Interviewer: The target is a CDI immunity protein domain-containing protein from Acinetobacter: MWLENVQNYYFVNGYHDLYHILKETISTNKMNYLNILFHISNGYGITSSEGCGFGLEQDYDHPEEFINIQFFMGDMQSSTMELCNFFETLVKTSECYLDTYPTDKKKIHEYIDKIRQKYT

The starting antibody Fv, numbered sequentially along each chain, is: VH: QVQLVQSGAEVKKPGASVKVSCKGSGYNFTSGYLHWVRQAPGQRLEWIGEINPLVGETKYNQKFKGRVTLTVDISASTAYMELSSLRSEDTAVYYCARQDFEGDSDLALEIWGQGTLVTVSS VL: DVVMTQSPLSLPVTPGEPASISCRSSQSVVANNGINYLNWYLQKPGQSPQLLIYGASNRASGVPDRFSGSGSGTDFTLKISRVEAEDVGVYYCMQSLKFPFTFGQGTKVEIK

In silico complex, binder last:
């Protein structure tokens, strides 16, 4: 699976929750990576089939209260992640994705630009 | 009226570095990738690398990795290629070229700079 | 690296006659979506390369209809139905699917 090629980046930086959520969501075919970036670019988080996930500003009743990524595992809060690190991680993940799926370069560029405008 | 205008010719000694600029105009500078391609005298075109000006991420031809650095200055709509540890075989015309995601030819390099001759002589 | 091989390397032509240039890749350059990442460029004397054909068969903007491209996978052809004096220069095929992007050796078209 292509995502495993960026696993070391996630684990060295302590982003295990995000890696697990992405891997489970993609490997179970709940969402592909393009769908995930599309949802993020519109301000929506994702939830894996096992009920692990995160929200973004559009998941909040008051979007202005959104300040960082808070990962949940079922009904329990797990780790958090700063928005700048979240964006940088998506850039790294997208580079890895494009090594396998180079024909998606235009769509990835579009979604990353939109995410950059929102969170940097 | 999309244009890529490159800096002028350079003469360098072996071991030096060169930095070539490429200024874009007439388009949204971040709407595609900038690529660098060289052509030594009598030789085929050779791809050096690319940069995504949106986020500064690069990909290099492994032949040049360690000697080439691609950068951008978004506020100046300008890309740069720096090649270090120059040798005589680096004598070539260096081109920047644009991969534009707003057009139909987005899998190709559709707009090219005029080229910059870099001569490396002892 | 994907090796791009052109033939012929030199092509003297009489104006008004057809010309044909072959490009073969060492690996397939067709993507999973069926698009061939094969492009053709013309470099006129003293000029930068200019895009002629993208995606094996699509003419770039402003390119005359006497230019056509065909082929798929590993075998590609550029045709000029009636060569004009302004068509002289070196023609390159290029693949843009796999890193590093690679060019053919070039085919020099000249008036005999």
């Amino acid at each position: 699976m292509w995502l495993e090629n960026v696993q070391n980046y996630y684990f060295v930086n302590g982003y295990h929750d995000l890696y697990h959520i992405l891997k489970e969501t993609i490997s179970t075919n709940k969402m592909n990576y393009l769908n995930i970036l599309f949802h993020i670019s519109n301000g929506y988080g994702i939830t894996s089939s096992e009920g692990c996930g995160f929200g973004l500003e559009q998941d909040y009743d008051h979007p202005e209260e959104f300040i960082n990524i808070q990962f949940f595992m079922g009904d329990m809060q797990s780790s958090t992640m700063e928005l700048c690190n979240f964006f940088e991680t998506l850039v790294k993940t997208s580079e890895c994705y494009l090594d396998t799926y180079p024909t998606d370069k235009k769509k990835i560029h579009e979604y990353i630009d939109k995410i950059r405008q929102k969170y940097t | 009226q999309v244009q890529l205008v490159q800096s002028g010719a350079e003469v360098k000694k072996p071991g030096a570095s060169v930095k070539v600029s490429c200024k874009g105009s007439g388009y949204n500078f971040t709407s595609g990738y900038l690529h660098w391609v060289r052509q030594a005298p009598g030789q085929r075109l050779e791809w050096i690398g690319e940069i995504n000006p949106l986020v500064g991420e690069t990909k290099y031809n492994q032949k040049f990795k360690g000697r080439v650095t691609l950068t951008v200055d978004i506020s100046a709509s300008t890309a740069y290629m720096e090649l270090s540890s120059l040798r005589s075989e680096d004598t070539a015309v260096y081109y920047c070229a644009r991969q534009d995601f707003e057009g139909d030819s987005d899998l190709a390099l559709e707009i090219w700079g005029q080229g910059t001759l870099v001569t490396v002589s002892s | 690296d994907v090796v791009m091989t052109q033939s012929p390397l030199s092509l003297p032509v009489t104006p008004g006659e057809p010309a044909s240039i072959s490009c073969r890749s060492s690996q397939s350059v067709v993507a999973n979506n069926g698009i061939n990442y094969l492009n053709w460029y013309l470099q006129k004397p003293g000029q930068s390369p200019q895009l002629l054909i993208y995606g094996a068969s699509n003419r770039a903007s402003g390119v005359p209809d006497r230019f056509s491209g065909s082929g798929s996978g590993t075998d590609f052809t550029l045709k000029i139905s009636r060569v004009e004096a302004e068509d002289v220069g070196v023609y390159y095929c290029m693949q843009s699917l796999k890193f590093p992007f690679t060019f053919g050796q070039g085919t020099k078209v000249e008036i005999k």

Designer: All structures and binding outcomes here are computed, not measured.

Interviewer: The first step is VH V55->F + VL Y37->R. The valine rests against target F87 and V91, the tyrosine against target T103. Is the variant likely to gain or lose affinity?

Designer: It is predicted to lose affinity, so the start remains the current lead. No reliable pose emerges. Phenylalanine may crowd the hydrophobic patch, or arginine may suit its site poorly, but the effects can't be separated.

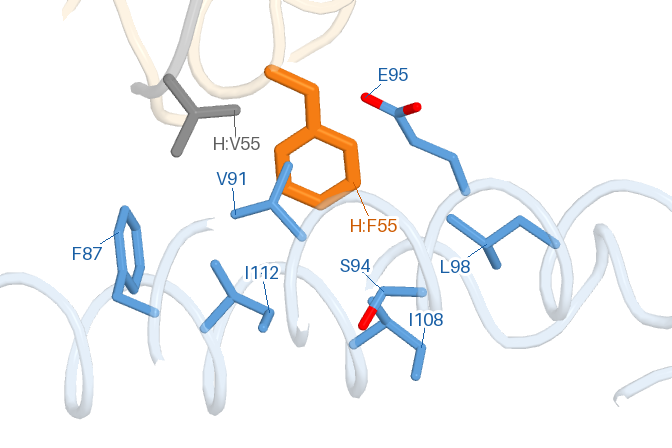
VH V55->F near target F87 and V91, with the old side chain gray, the new one orange and target residues blue. Each close-up shows one of several predicted models, with close polar atoms joined by dashes; the text follows the consensus of the predictions, so the two can differ.

Interviewer: VH L54 nestles among target H109, I112, D113 and R116. Does VH L54->W outperform the current lead?

Designer: It is predicted to underperform, and leucine stays. The variant can't be placed with confidence, but an indole ring is plausibly too bulky for this stretch of helix.

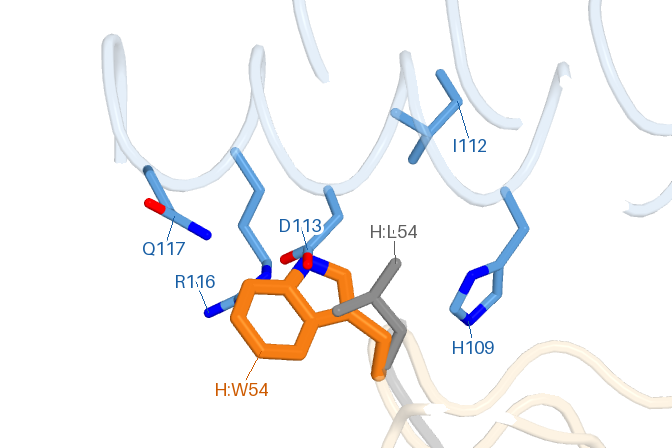
VH L54->W laid onto the earlier design's pose, beside target H109, I112, D113 and R116.

Interviewer: Assume VL Y37->L is introduced, replacing the ring that lies against target T103. Is binding predicted to drop?

Designer: No, it's predicted to rise sharply, and this becomes the current lead. Leucine touches target P102 as well as T103. VH L107 also reaches target T103, while VL N32 meets target Y101 and hydrogen-bonds to the backbone of target T100. The salt bridge from VH D106 to target K106 is lost. The smaller side chain probably lets the target's loop settle closer to both chains.

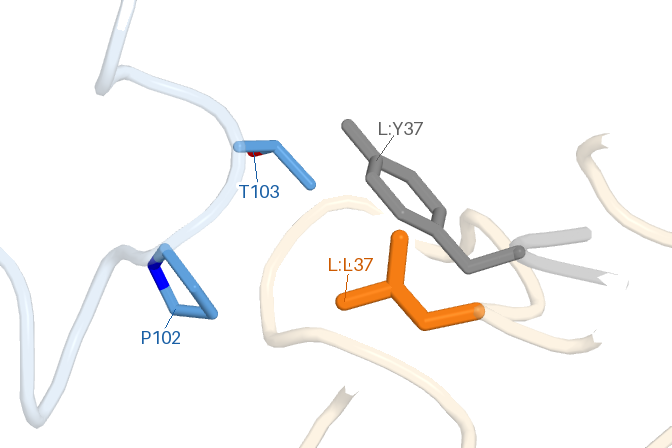
VL Y37->L beside target P102 and T103.

Interviewer: VH H35 only grazes target K105. What would you anticipate from VH H35->Q?

Designer: A decline in predicted binding, so histidine stays. Glutamine is just as marginal a contact, and VH L107 trades target T103 for P102 and K105. These contacts don't clearly explain the loss.

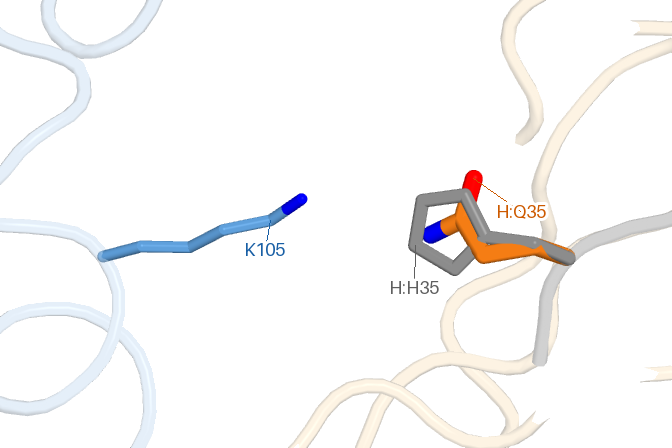
VH H35->Q beside target K105.

Interviewer: Next is VH V55->W + VH K59->Y. The valine contacts target F87 and V91, and the lysine forms a salt bridge with target D99. Would this be expected to raise or lower binding?

Designer: Lower it greatly, by prediction, and neither mutation is kept. There is no dependable pose to inspect. Tyrosine cannot supply the lysine's charge, and tryptophan may be too large for the valine's place.

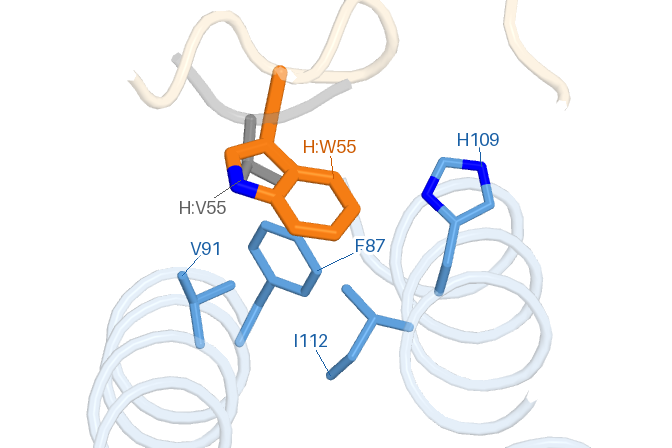
VH V55->W near target F87, V91, H109 and I112.

Interviewer: If VH H35->Y, at the histidine that brushes target K105, were the only difference from the current lead, would binding remain the same?

Designer: No, it is predicted to decrease, so histidine stays again. Tyrosine does hydrogen-bond to target K105, and VH L107 adds contacts with target P102 and K105. Since both replacements lose ground, histidine may help support the antibody's loops in a way an extra bond can't repay.

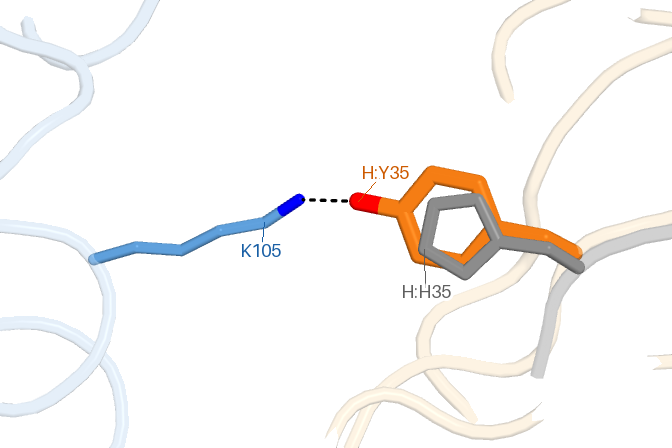
VH H35->Y beside target K105.

Interviewer: Assess VH T30->Y + VH E57->H for a gain or loss. The threonine's backbone hydrogen-bonds to target H109. The glutamate touches target V91, pairs with target K92 and lies against the like-charged target E95.

Designer: A large loss of affinity is predicted, and the pair is dropped. Tyrosine keeps the backbone bond and reaches target R116. Histidine hydrogen-bonds to target E95 but gives up V91 and K92, and VL L37 loses target P102. The lost contacts may outweigh the new ones, though neither mutation can be blamed alone.

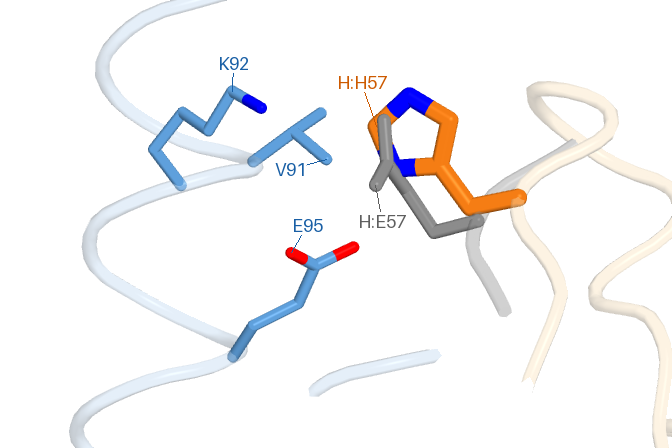
VH E57->H beside target V91, K92 and E95.

Interviewer: Take VH K59->Y by itself, replacing the partner of target D99. Does that outperform the current lead?

Designer: No, its predicted binding is far weaker, so lysine stays. Tyrosine finds no lasting contact with the target, and the bridge from VH E57 to target K92 disappears too. This single mutation suggests that the charge pair with target D99 is an important anchor.

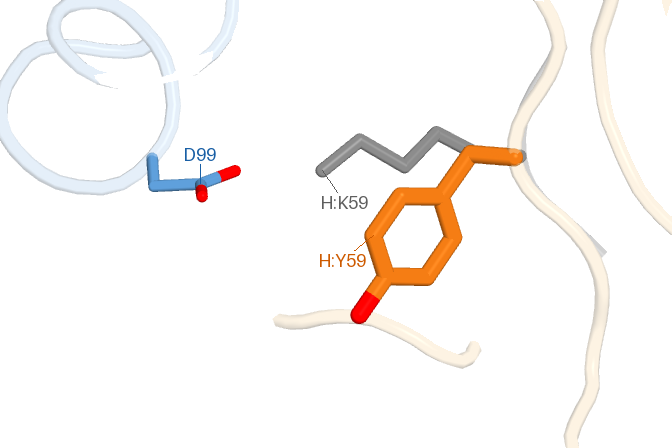
VH K59->Y beside target D99.

Interviewer: Suppose VH Q99->E + VH S105->A is introduced in CDR-H3. The glutamine lies along target K105 and hydrogen-bonds to it, while the serine has no stable target contact. Is binding predicted to drop?

Designer: No, it's predicted to rise, and both mutations join the current lead. Glutamate makes a salt bridge with target K105. The backbones of VH A105 and VH G103 bond to target K106, replacing a backbone bond from VH F101, and VH D106 regains its bridge to that lysine. VH L107 takes over target P102 from VL L37. Better charge matching and a better seated loop may both contribute.

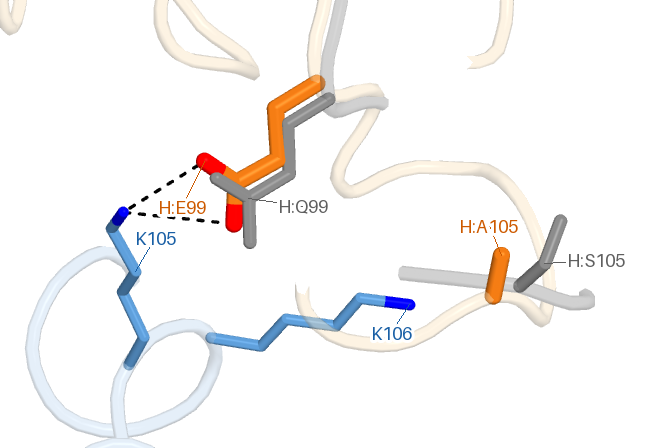
VH Q99->E + VH S105->A beside target K105 and K106.

Interviewer: What would you anticipate from VH T30->R + VH L107->K? The threonine has its backbone bond to target H109, and the leucine covers target P102 and T103.

Designer: A steep decline in predicted binding, leaving the current lead unchanged. Arginine sits against the like-charged target R116, and lysine retains only target P102. VH Y33 shifts from target K105 to H109, and VH E50 loses its bridge to target K105. Added positive charge probably suits this basic region poorly, though either mutation could dominate.

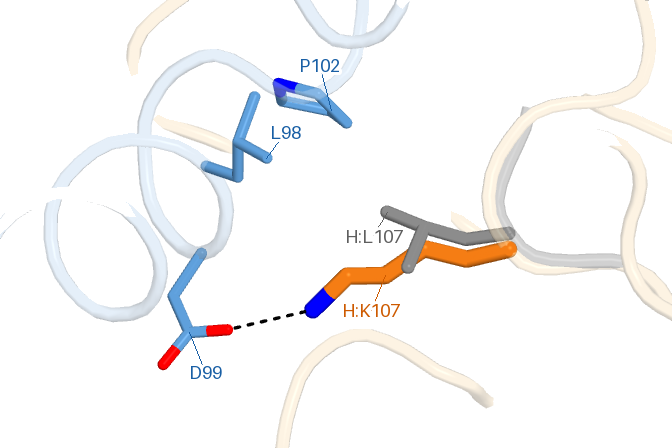
VH L107->K near target L98, D99 and P102, with the old binder laid onto the new pose.

Interviewer: VH E50 pairs with target K105, and the backbone of VH A105 bonds to target K106. Would VH E50->Y + VH A105->W raise or lower binding?

Designer: It is expected to lower it substantially, so neither is kept. Tyrosine only skims target E95 and K105, and tryptophan has no consistent partner. VH F101 and VH D106 also lose their hold on target K106. The likely cost is loosening the grip on both target lysines at once.

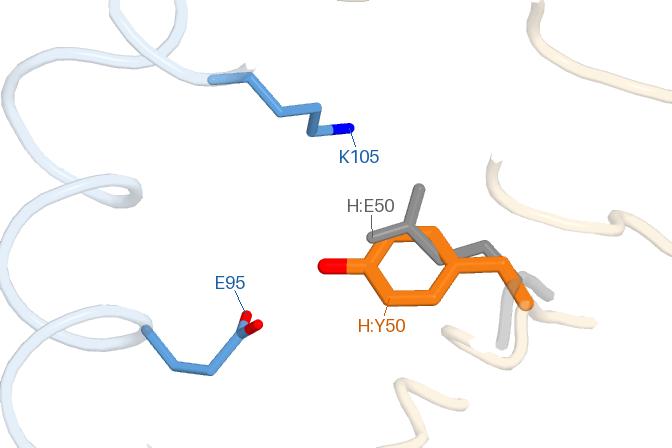
VH E50->Y beside target E95 and K105.

Interviewer: Now VH E57->V + VL F101->W. The glutamate touches target V91 and E95 and bridges to K92, while the phenylalanine makes no regular target contact. Would binding remain the same?

Designer: No, it is predicted to increase, and both mutations enter the current lead. Valine keeps only the contact with target E95, and tryptophan lightly brushes target K105. Removing a negative charge beside target E95 may repay the lost bridge, or the larger ring may fill space near the lysine. This step doesn't distinguish them.

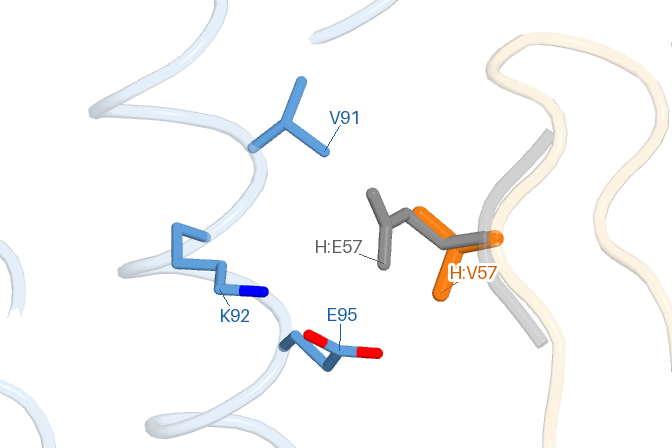
VH E57->V beside target V91, K92 and E95.

Interviewer: VH E99 bridges to target K105, and VH A105 bonds through its backbone to target K106. Does VH E99->Q + VH A105->L outperform the current lead?

Designer: It is predicted to underperform by a wide margin and is set aside. Glutamine offers a hydrogen bond in place of the bridge, and leucine makes no sustained contact. VH G103 and VH D106 let go of target K106, although VH F101 recovers its backbone bond there. Again, charge and loop shape may both matter.

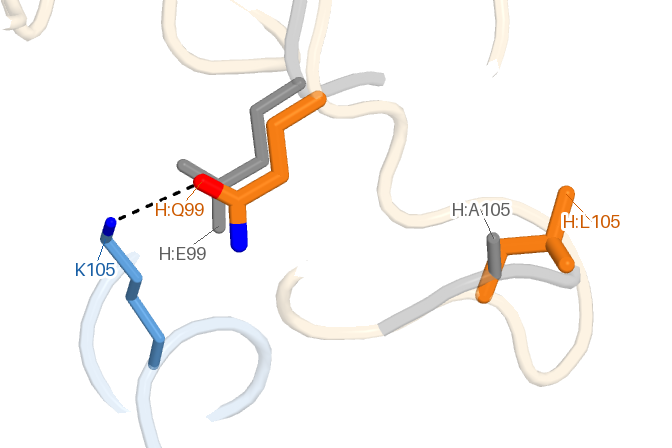
VH E99->Q + VH A105->L with target K105.

Interviewer: Assume VH L54->T, at the leucine lying among target H109, I112, D113 and R116. Is binding predicted to drop?

Designer: Yes, it's predicted to drop, so leucine stays. Threonine hydrogen-bonds to target H109 and still touches D113 and R116, but no longer reaches I112. With tryptophan also losing, the site seems to prefer a medium-sized hydrophobic side chain.

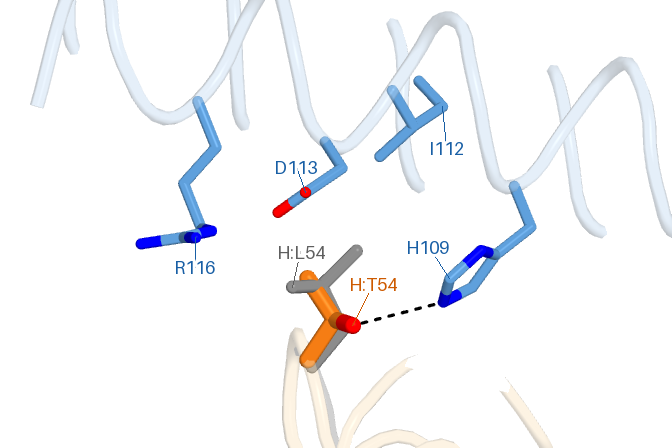
VH L54->T among target H109, I112, D113 and R116.

Interviewer: VL I35 makes only glancing contact with target T103. What would you anticipate from VL I35->L?

Designer: Essentially no change in predicted binding, and isoleucine is retained. Leucine meets target T103 just as faintly, so this peripheral position probably accepts either shape.

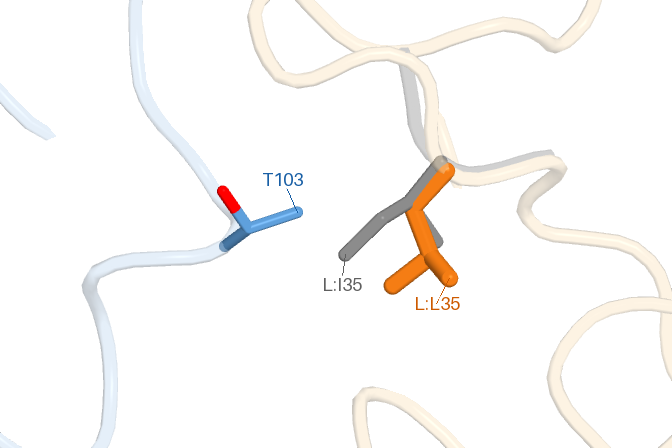
VL I35->L beside target T103.

Interviewer: VH V57 rests against target E95, and VH L107 against target P102 and T103. Would VH V57->F + VH L107->R raise or lower binding?

Designer: Lower it markedly, according to the prediction, so the current lead stands. Phenylalanine spreads over target E88, V91, K92 and E95, and arginine hydrogen-bonds to the backbone of target L98. But the pose shifts: VH T30 loses target H109, and VH Y33 and VH E50 lose target K105. The larger residues appear to gain contacts by displacing more valuable ones.

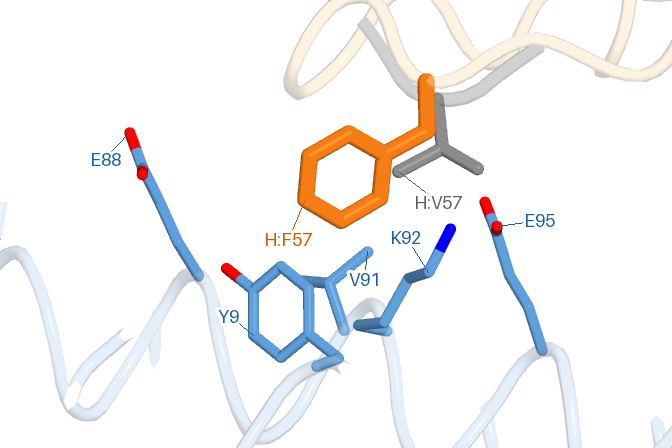
VH V57->F near target E88, V91, K92 and E95, with the old binder laid onto the new pose.

Interviewer: VL L37 sits against target T103. If VL L37->V were the only difference, would binding remain the same?

Designer: Yes, it is predicted to stay about level, and leucine is kept. Valine hardly reaches target T103, which suggests that the earlier gain here owes more to removing tyrosine's bulk than to leucine's own contacts.

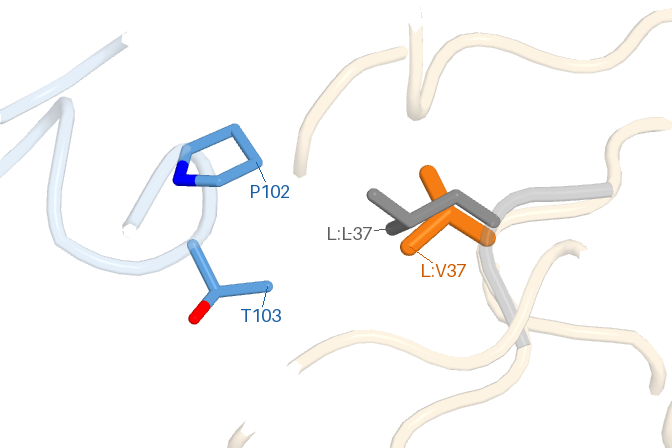
VL L37->V beside target P102 and T103.

Interviewer: Which design comes out best overall?

Designer: The one carrying VH E57->V + VH Q99->E + VH S105->A + VL Y37->L + VL F101->W. It is predicted to bind far better than the start, with a confidently modelled interface: VH: QVQLVQSGAEVKKPGASVKVSCKGSGYNFTSGYLHWVRQAPGQRLEWIGEINPLVGVTKYNQKFKGRVTLTVDISASTAYMELSSLRSEDTAVYYCAREDFEGDADLALEIWGQGTLVTVSS VL: DVVMTQSPLSLPVTPGEPASISCRSSQSVVANNGINLLNWYLQKPGQSPQLLIYGASNRASGVPDRFSGSGSGTDFTLKISRVEAEDVGVYYCMQSLKFPWTFGQGTKVEIK

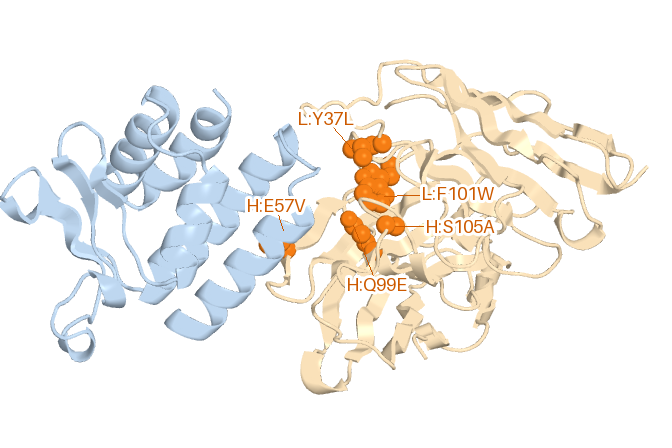
The whole final complex, with the target pale blue, the binder pale orange and side chains that differ from the start as orange spheres.

Interviewer: What does this target want from a binder?

Designer: The predictions favor matched charges: glutamates at VH 50 and VH 99 for target K105, aspartate at VH 106 for target K106, and lysine at VH 59 for target D99. The rings of VH Y33 and VH F101 lie against target K105, and a small residue at VH 105 seems to let the loop backbone reach target K106.

They also favor modestly sized hydrophobic residues: VH L54 by target I112, VH V55 on target F87 and V91, VH L107 on target P102 and T103, and leucine or valine at VL 37. Histidine is preferred at VH 35, while VH V57 and VL W101 are supported only as a pair.

They argue against large aromatics at the CDR-H2 contacts and added positive charge at VH 30 or VH 107, though much of that evidence comes from paired mutations. Above all, they disfavor trading the salt bridges to target D99 and K105 for extra contacts elsewhere.